Client: What surface does this nanobody cover on its target, a bacterial mRNA interferase?

Target: MKSKTGIVTPLLRGDVYLVNLDPIVGKEIGKARPAVIIQNDIGNKFSPVTIIAPISSIKEITKPLPIMIHLQKGEGGLKEESFVDCGQIRTIDKEQRLITKFGSLDREKMFDVDKAIKISLALR

Starting nanobody: QVQLQESGGGLVQAGGSLRLSCTTSGFTSSILLLSWFRQAPGEEREFVGRIVWENGDTRYADSVKGRFTISRDNAKNTFYLQMNSLKTEDTAVYYCAALDWSDFKNYWGQGTQVTVSS

Consultant: It covers several strands and their neighbouring loops. With each chain numbered sequentially, CDR3 lies across target Gly30 to Pro34, Ile55 to Ser57 and Leu78 to Glu80. CDR1 meets target Phe102, CDR2 reaches Thr100, and the framework rests on Glu28 and Ile29. All structures and binding effects here are computed, not measured.

Client: What does S29N+W101F do to target engagement?

Consultant: The predicted engagement is about the same, so the baseline stays. Binder position 29 grazes target Lys79 either way. Phe101 keeps the tryptophan's contacts with target Leu78, Lys79 and Glu80 and adds Pro34, suggesting a smaller ring can serve.

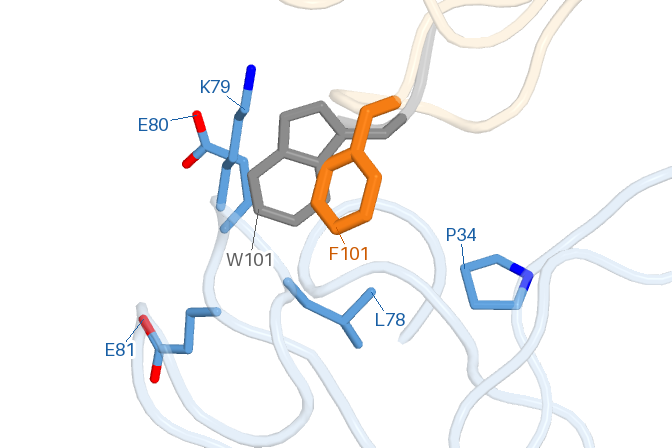
W101F, with the old side chain gray, the new one orange, and target Pro34 and Leu78 to Glu81 blue. Throughout, dashed lines are the polar contacts of just the one model drawn; the text goes by what most predictions agree on, which may be fewer bonds.

Client: Is the L32V variant worse at binding than the baseline?

Consultant: No, it is predicted to be better and becomes the baseline. Both side chains in CDR1 rest against target Phe102. The more compact valine may fit more easily, though the contacts don't show why.

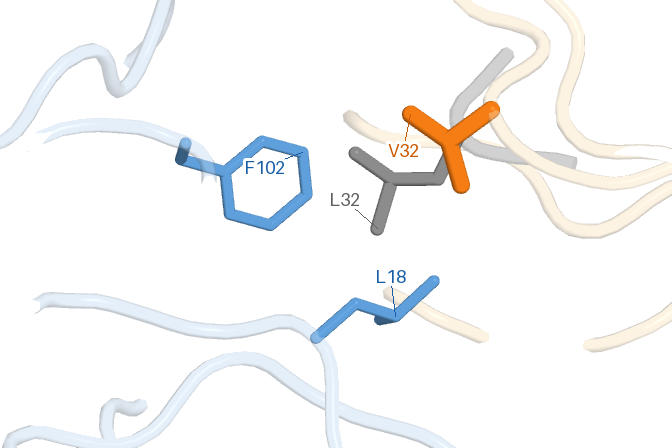
L32V beside target Leu18 and Phe102.

Client: Would the nanobody bind better or worse after N106H?

Consultant: Worse, by prediction. In CDR3, Asn106 hydrogen-bonds to the backbone of target Gly30. Histidine still touches that glycine but loses the bond, which probably explains the cost.

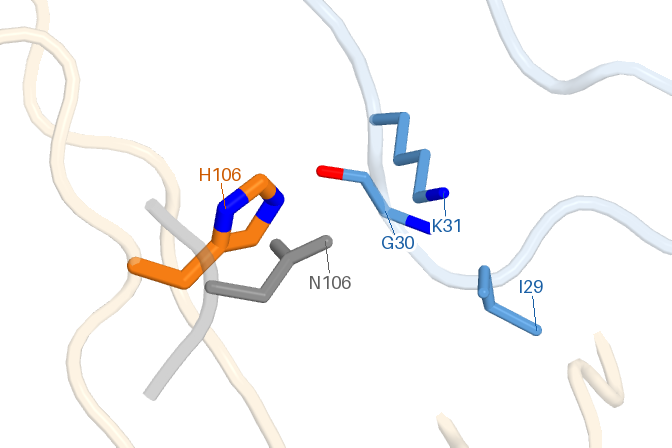
N106H beside target Ile29, Gly30 and Lys31.

Client: Does E54D disrupt association with the target?

Consultant: No, modelled association is about the same, and the baseline stands. Glu54 in CDR2 only brushes target Lys79 in this baseline, so the shorter aspartate seems to sacrifice little by losing touch.

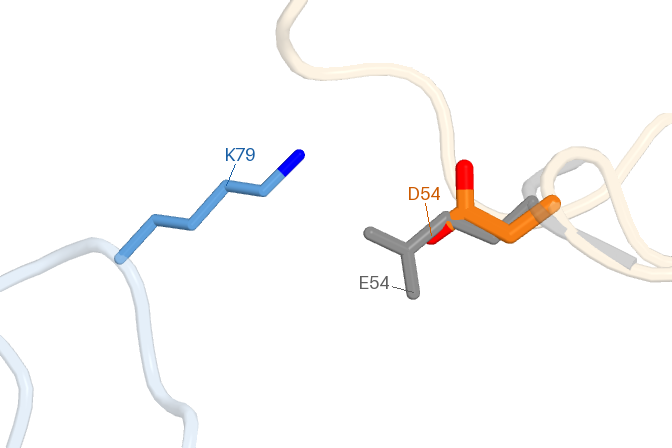
E54D near target Lys79.

Client: Could S30D weaken the interaction?

Consultant: Unlikely; it is expected to strengthen it and is carried forward. Neither residue at this CDR1 position holds a steady target contact here. Elsewhere, binder Arg59 gains a salt bridge to target Glu28 while binder Asn106 loses its packing against Gly30, so the benefit may be indirect.

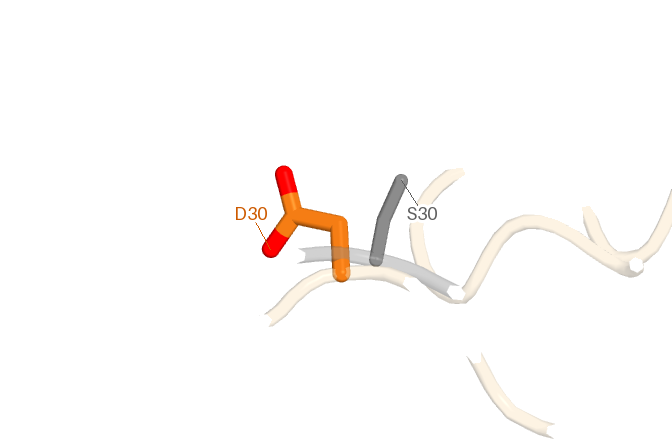
S30D, with no target residue close enough to draw.

Client: What would you predict for V32E?

Consultant: Far weaker engagement is expected. Binder Val32 nestles against target Leu18 and Phe102, whereas the glutamate variant cannot be placed reliably. That hydrophobic patch presumably offers nothing to compensate for burying a charge.

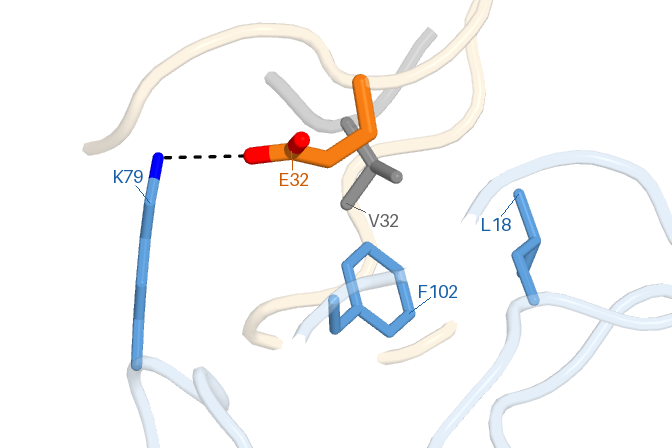
V32E with target Leu18, Lys79 and Phe102.

Client: Is W101Y a worse binder than the baseline?

Consultant: No, it is predicted to be equivalent, and Trp101 stays. Tyrosine keeps contact with target Lys79 and Phe102, trading Leu78 for a hydrogen bond to the Gly77 backbone. Binder Ser102 loses its backbone bond to target Ser57, so gains and losses may cancel.

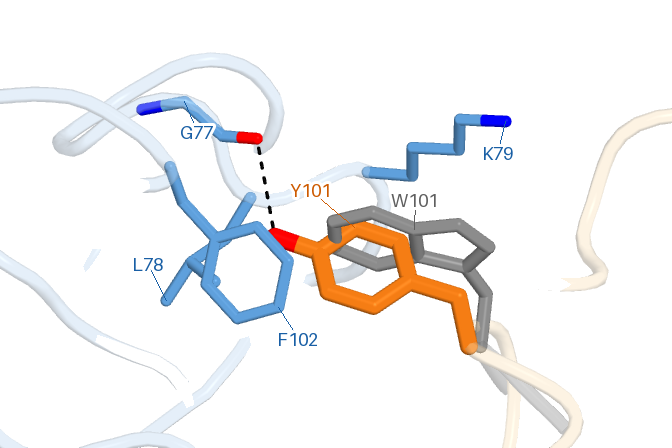
W101Y among target Gly77, Leu78, Lys79 and Phe102.

Client: Would binding be better or worse after F104A?

Consultant: Far worse, as modelled. Phe104 in CDR3 presses on target Pro34, while alanine merely skims Arg33 and Glu60. The nanobody shifts, bringing its Asp30 near the like charge of target Glu80. The ring appears to be an anchor.

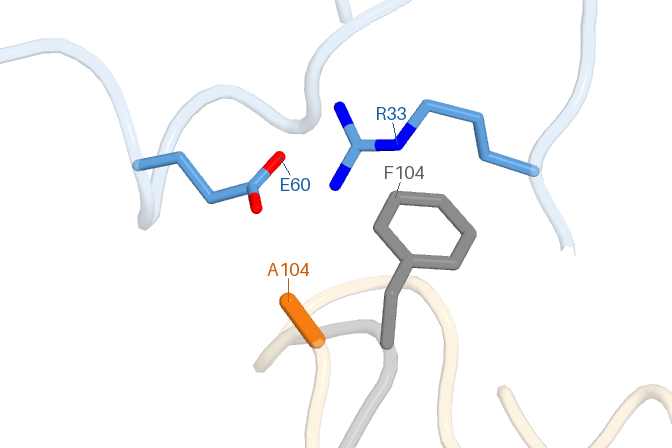
F104A near target Arg33 and Glu60, with the old binder laid onto the new pose.

Client: Does D103E disrupt association?

Consultant: Yes, severely, in the prediction. Asp103 in CDR3 lightly touches target Ser57, Lys59 and Glu60, and glutamate still grazes Lys59 and Glu60. Binder Arg59 gains a hydrogen bond to the target's Gln96 backbone. These contacts don't explain so large a loss.

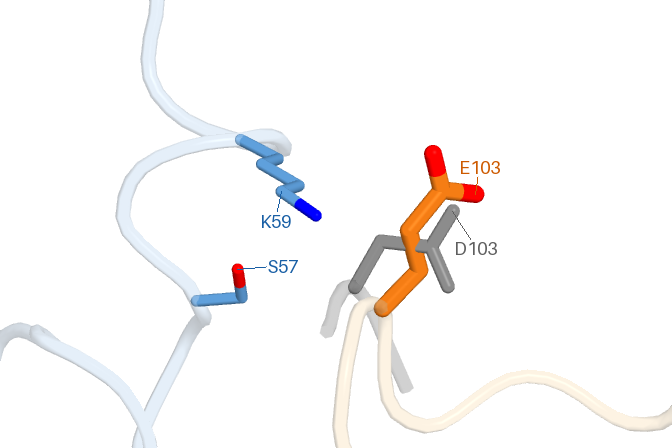
D103E beside target Ser57 and Lys59.

Client: Could I31T weaken the interaction?

Consultant: Yes, a large weakening is predicted. Neither residue steadily contacts the target, yet the pose moves. Binder Leu33 gains target Ile29, but binder Phe47 and Arg59 lose Glu28, and Asn106 loses its bond to Gly30. Isoleucine may support the shape of CDR1.

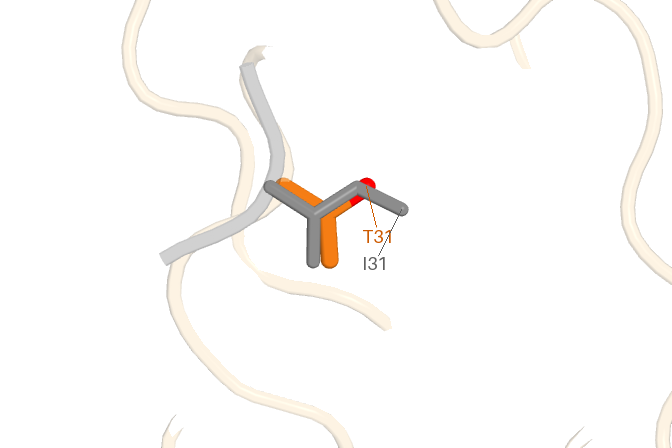
I31T, with no target residue near enough to show.

Client: How should S102N affect engagement?

Consultant: It is expected to weaken it. Ser102 in CDR3 makes a backbone hydrogen bond to target Ser57 and leans on Glu80, while asparagine only brushes Lys79 and Glu80. Binder Arg59 also loses its salt bridge, and new contacts elsewhere apparently fail to compensate.

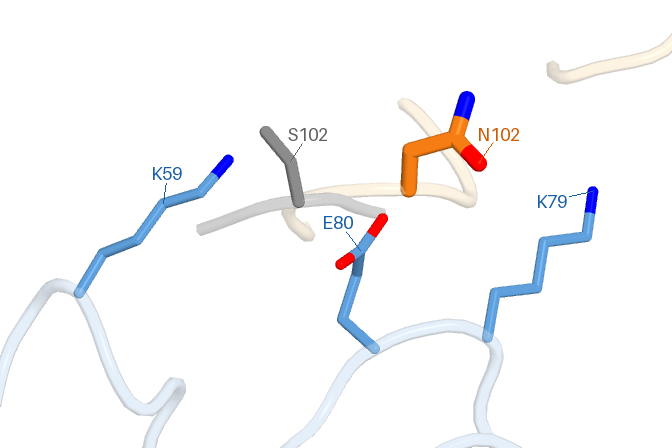
S102N near target Lys59, Lys79 and Glu80.

Client: Is the L99I variant worse than the baseline?

Consultant: Yes, its computed binding is worse. Leu99 in CDR3 touches target Leu18, whereas isoleucine meets Ala32 in a shifted pose. Branching nearer the backbone may spoil the fit, despite new CDR2 bonds to target Lys79 and Thr100.

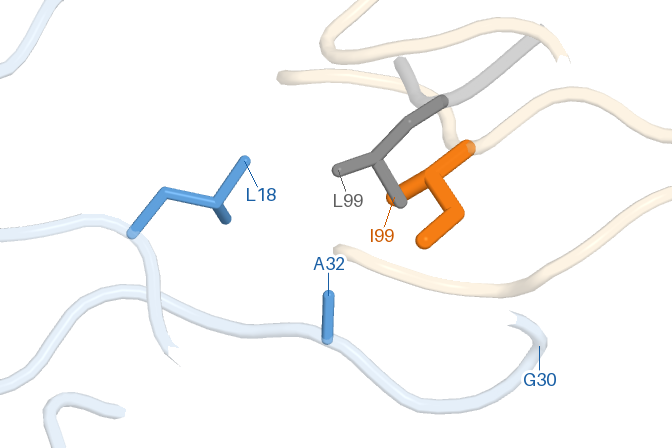
L99I with target Leu18, Gly30 and Ala32.

Client: Would the nanobody bind better or worse after S102W?

Consultant: Worse, the prediction says. Tryptophan lies against target Lys79 and Glu80 but, like asparagine, loses the Ser57 bond. Since W101Y loses that bond without a net cost, added bulk may matter too.

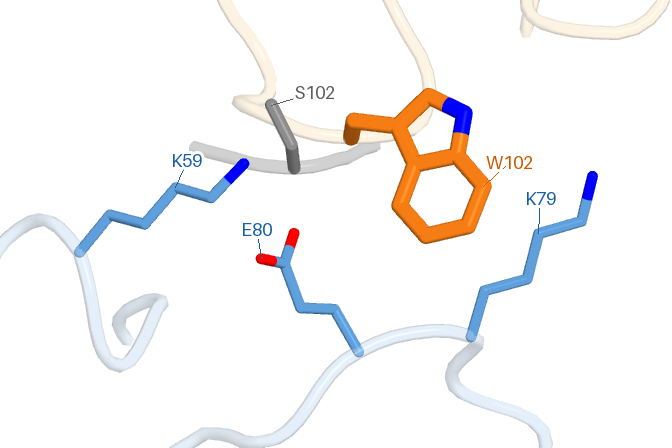
S102W near target Lys59, Lys79 and Glu80.

Client: Does F104V disrupt association?

Consultant: Yes, modelled association is badly disrupted. Binder Phe104 sits on target Pro34, but valine yields no dependable binding arrangement. Hydrophobicity alone seems insufficient without the ring's reach and flat face.

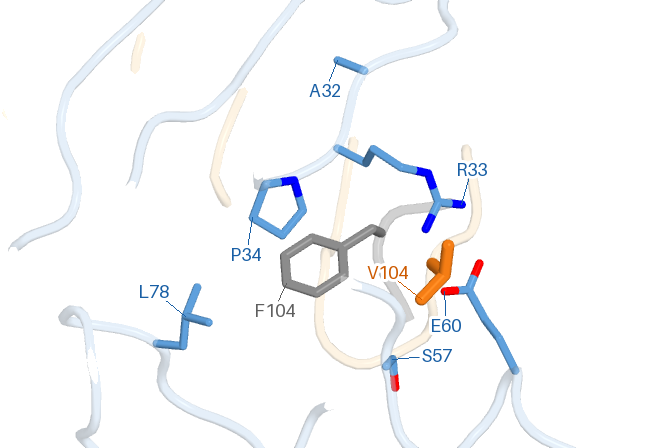
F104V laid onto the earlier pose, near target Arg33, Pro34 and Ser57.

Client: Could L99G weaken the interaction?

Consultant: Yes, it is expected to weaken it greatly. Glycine loses the contact with target Leu18, and the pose changes. Binder Trp101 abandons target Leu78, Lys79 and Phe102 for Leu18, while binder Asp100 pairs with Lys79. Leucine probably fills space that keeps CDR3 seated.

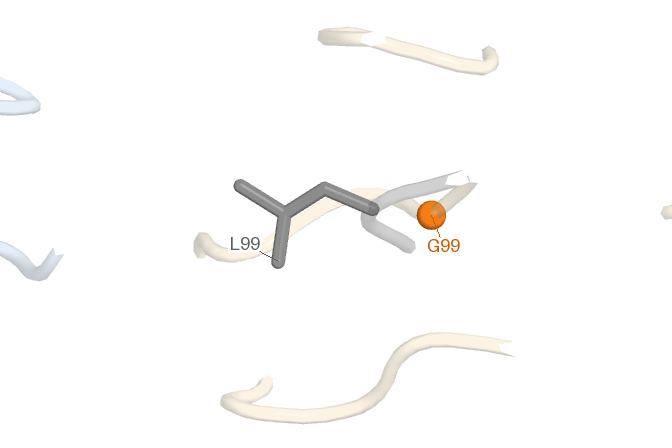
L99G, with the old binder laid onto the new pose and no target residue close enough to draw.

Client: What is the consequence of W53K+R59K?

Consultant: Much stronger predicted engagement, making this the baseline. In CDR2, position 53 has no steady target contact before or after, and binder Lys59 keeps arginine's salt bridge to target Glu28. Binder Ser29, Asn55 and Phe104 gain contacts with target Glu80, Thr100 and Arg33, respectively. Both mutations come in one step, so neither can be credited alone.

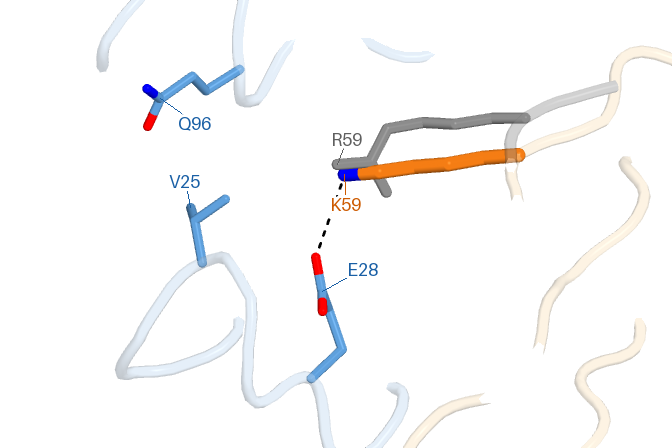
R59K with target Val25, Glu28 and Gln96.

Client: Is L99W+F104T worse at binding than that baseline?

Consultant: Yes, it is predicted to be far worse. Binder Trp99 spreads beyond target Ala32 onto Gly30 and Lys31, while Thr104 exchanges target Arg33, Pro34, Ser56 and Ser57 for Glu60. This fits the other losses of Phe104, though either mutation could contribute.

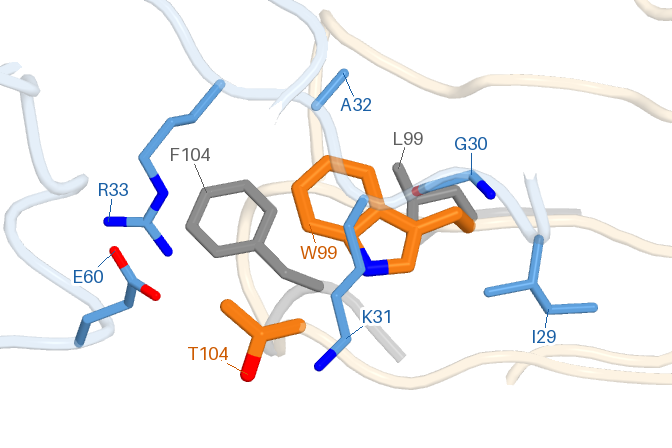
L99W+F104T near target Ile29 to Arg33 and Glu60, with the old binder laid onto the new pose.

Client: Which variant ranks highest overall?

Consultant: The one carrying L32V+S30D+W53K+R59K, predicted to bind far better than the start, with a confidently modelled interface.

Its sequence: QVQLQESGGGLVQAGGSLRLSCTTSGFTSDIVLLSWFRQAPGEEREFVGRIVKENGDTKYADSVKGRFTISRDNAKNTFYLQMNSLKTEDTAVYYCAALDWSDFKNYWGQGTQVTVSS

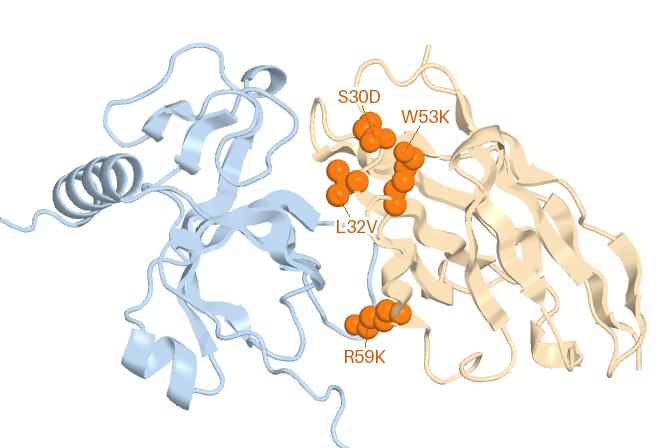
The final complex, with the target pale blue, the binder pale orange and the side chains that differ from the start as orange spheres.

Client: So what does this target want from a binder?

Consultant: The predictions favor a closely fitted hydrophobic centre: binder Phe104 on target Arg33 and Pro34, Leu99 on target Ala32, and a compact Val32 by target Leu18. Binder position 101 suits an aromatic ring near target Lys79, with some freedom as to which.

Around that centre they favor polar partners: a small Ser102 bonded to target Ser57, Asn106 to target Gly30, Asn55 to target Thr100, and a positive residue at 59 facing target Glu28, best as Lys59 together with Lys53. In the top design, binder Ser29 bonds to target Glu80, Asp30 pairs with target Lys79, and framework Phe37 and Phe47 cover target Ile29 and Glu28.

On the binder, they argue against a negative charge at 32, bulk at 102, histidine at 106, and replacing Leu99 or Phe104. They also favor keeping Ile31 and Asp103, where modest changes appear very costly despite little direct contact.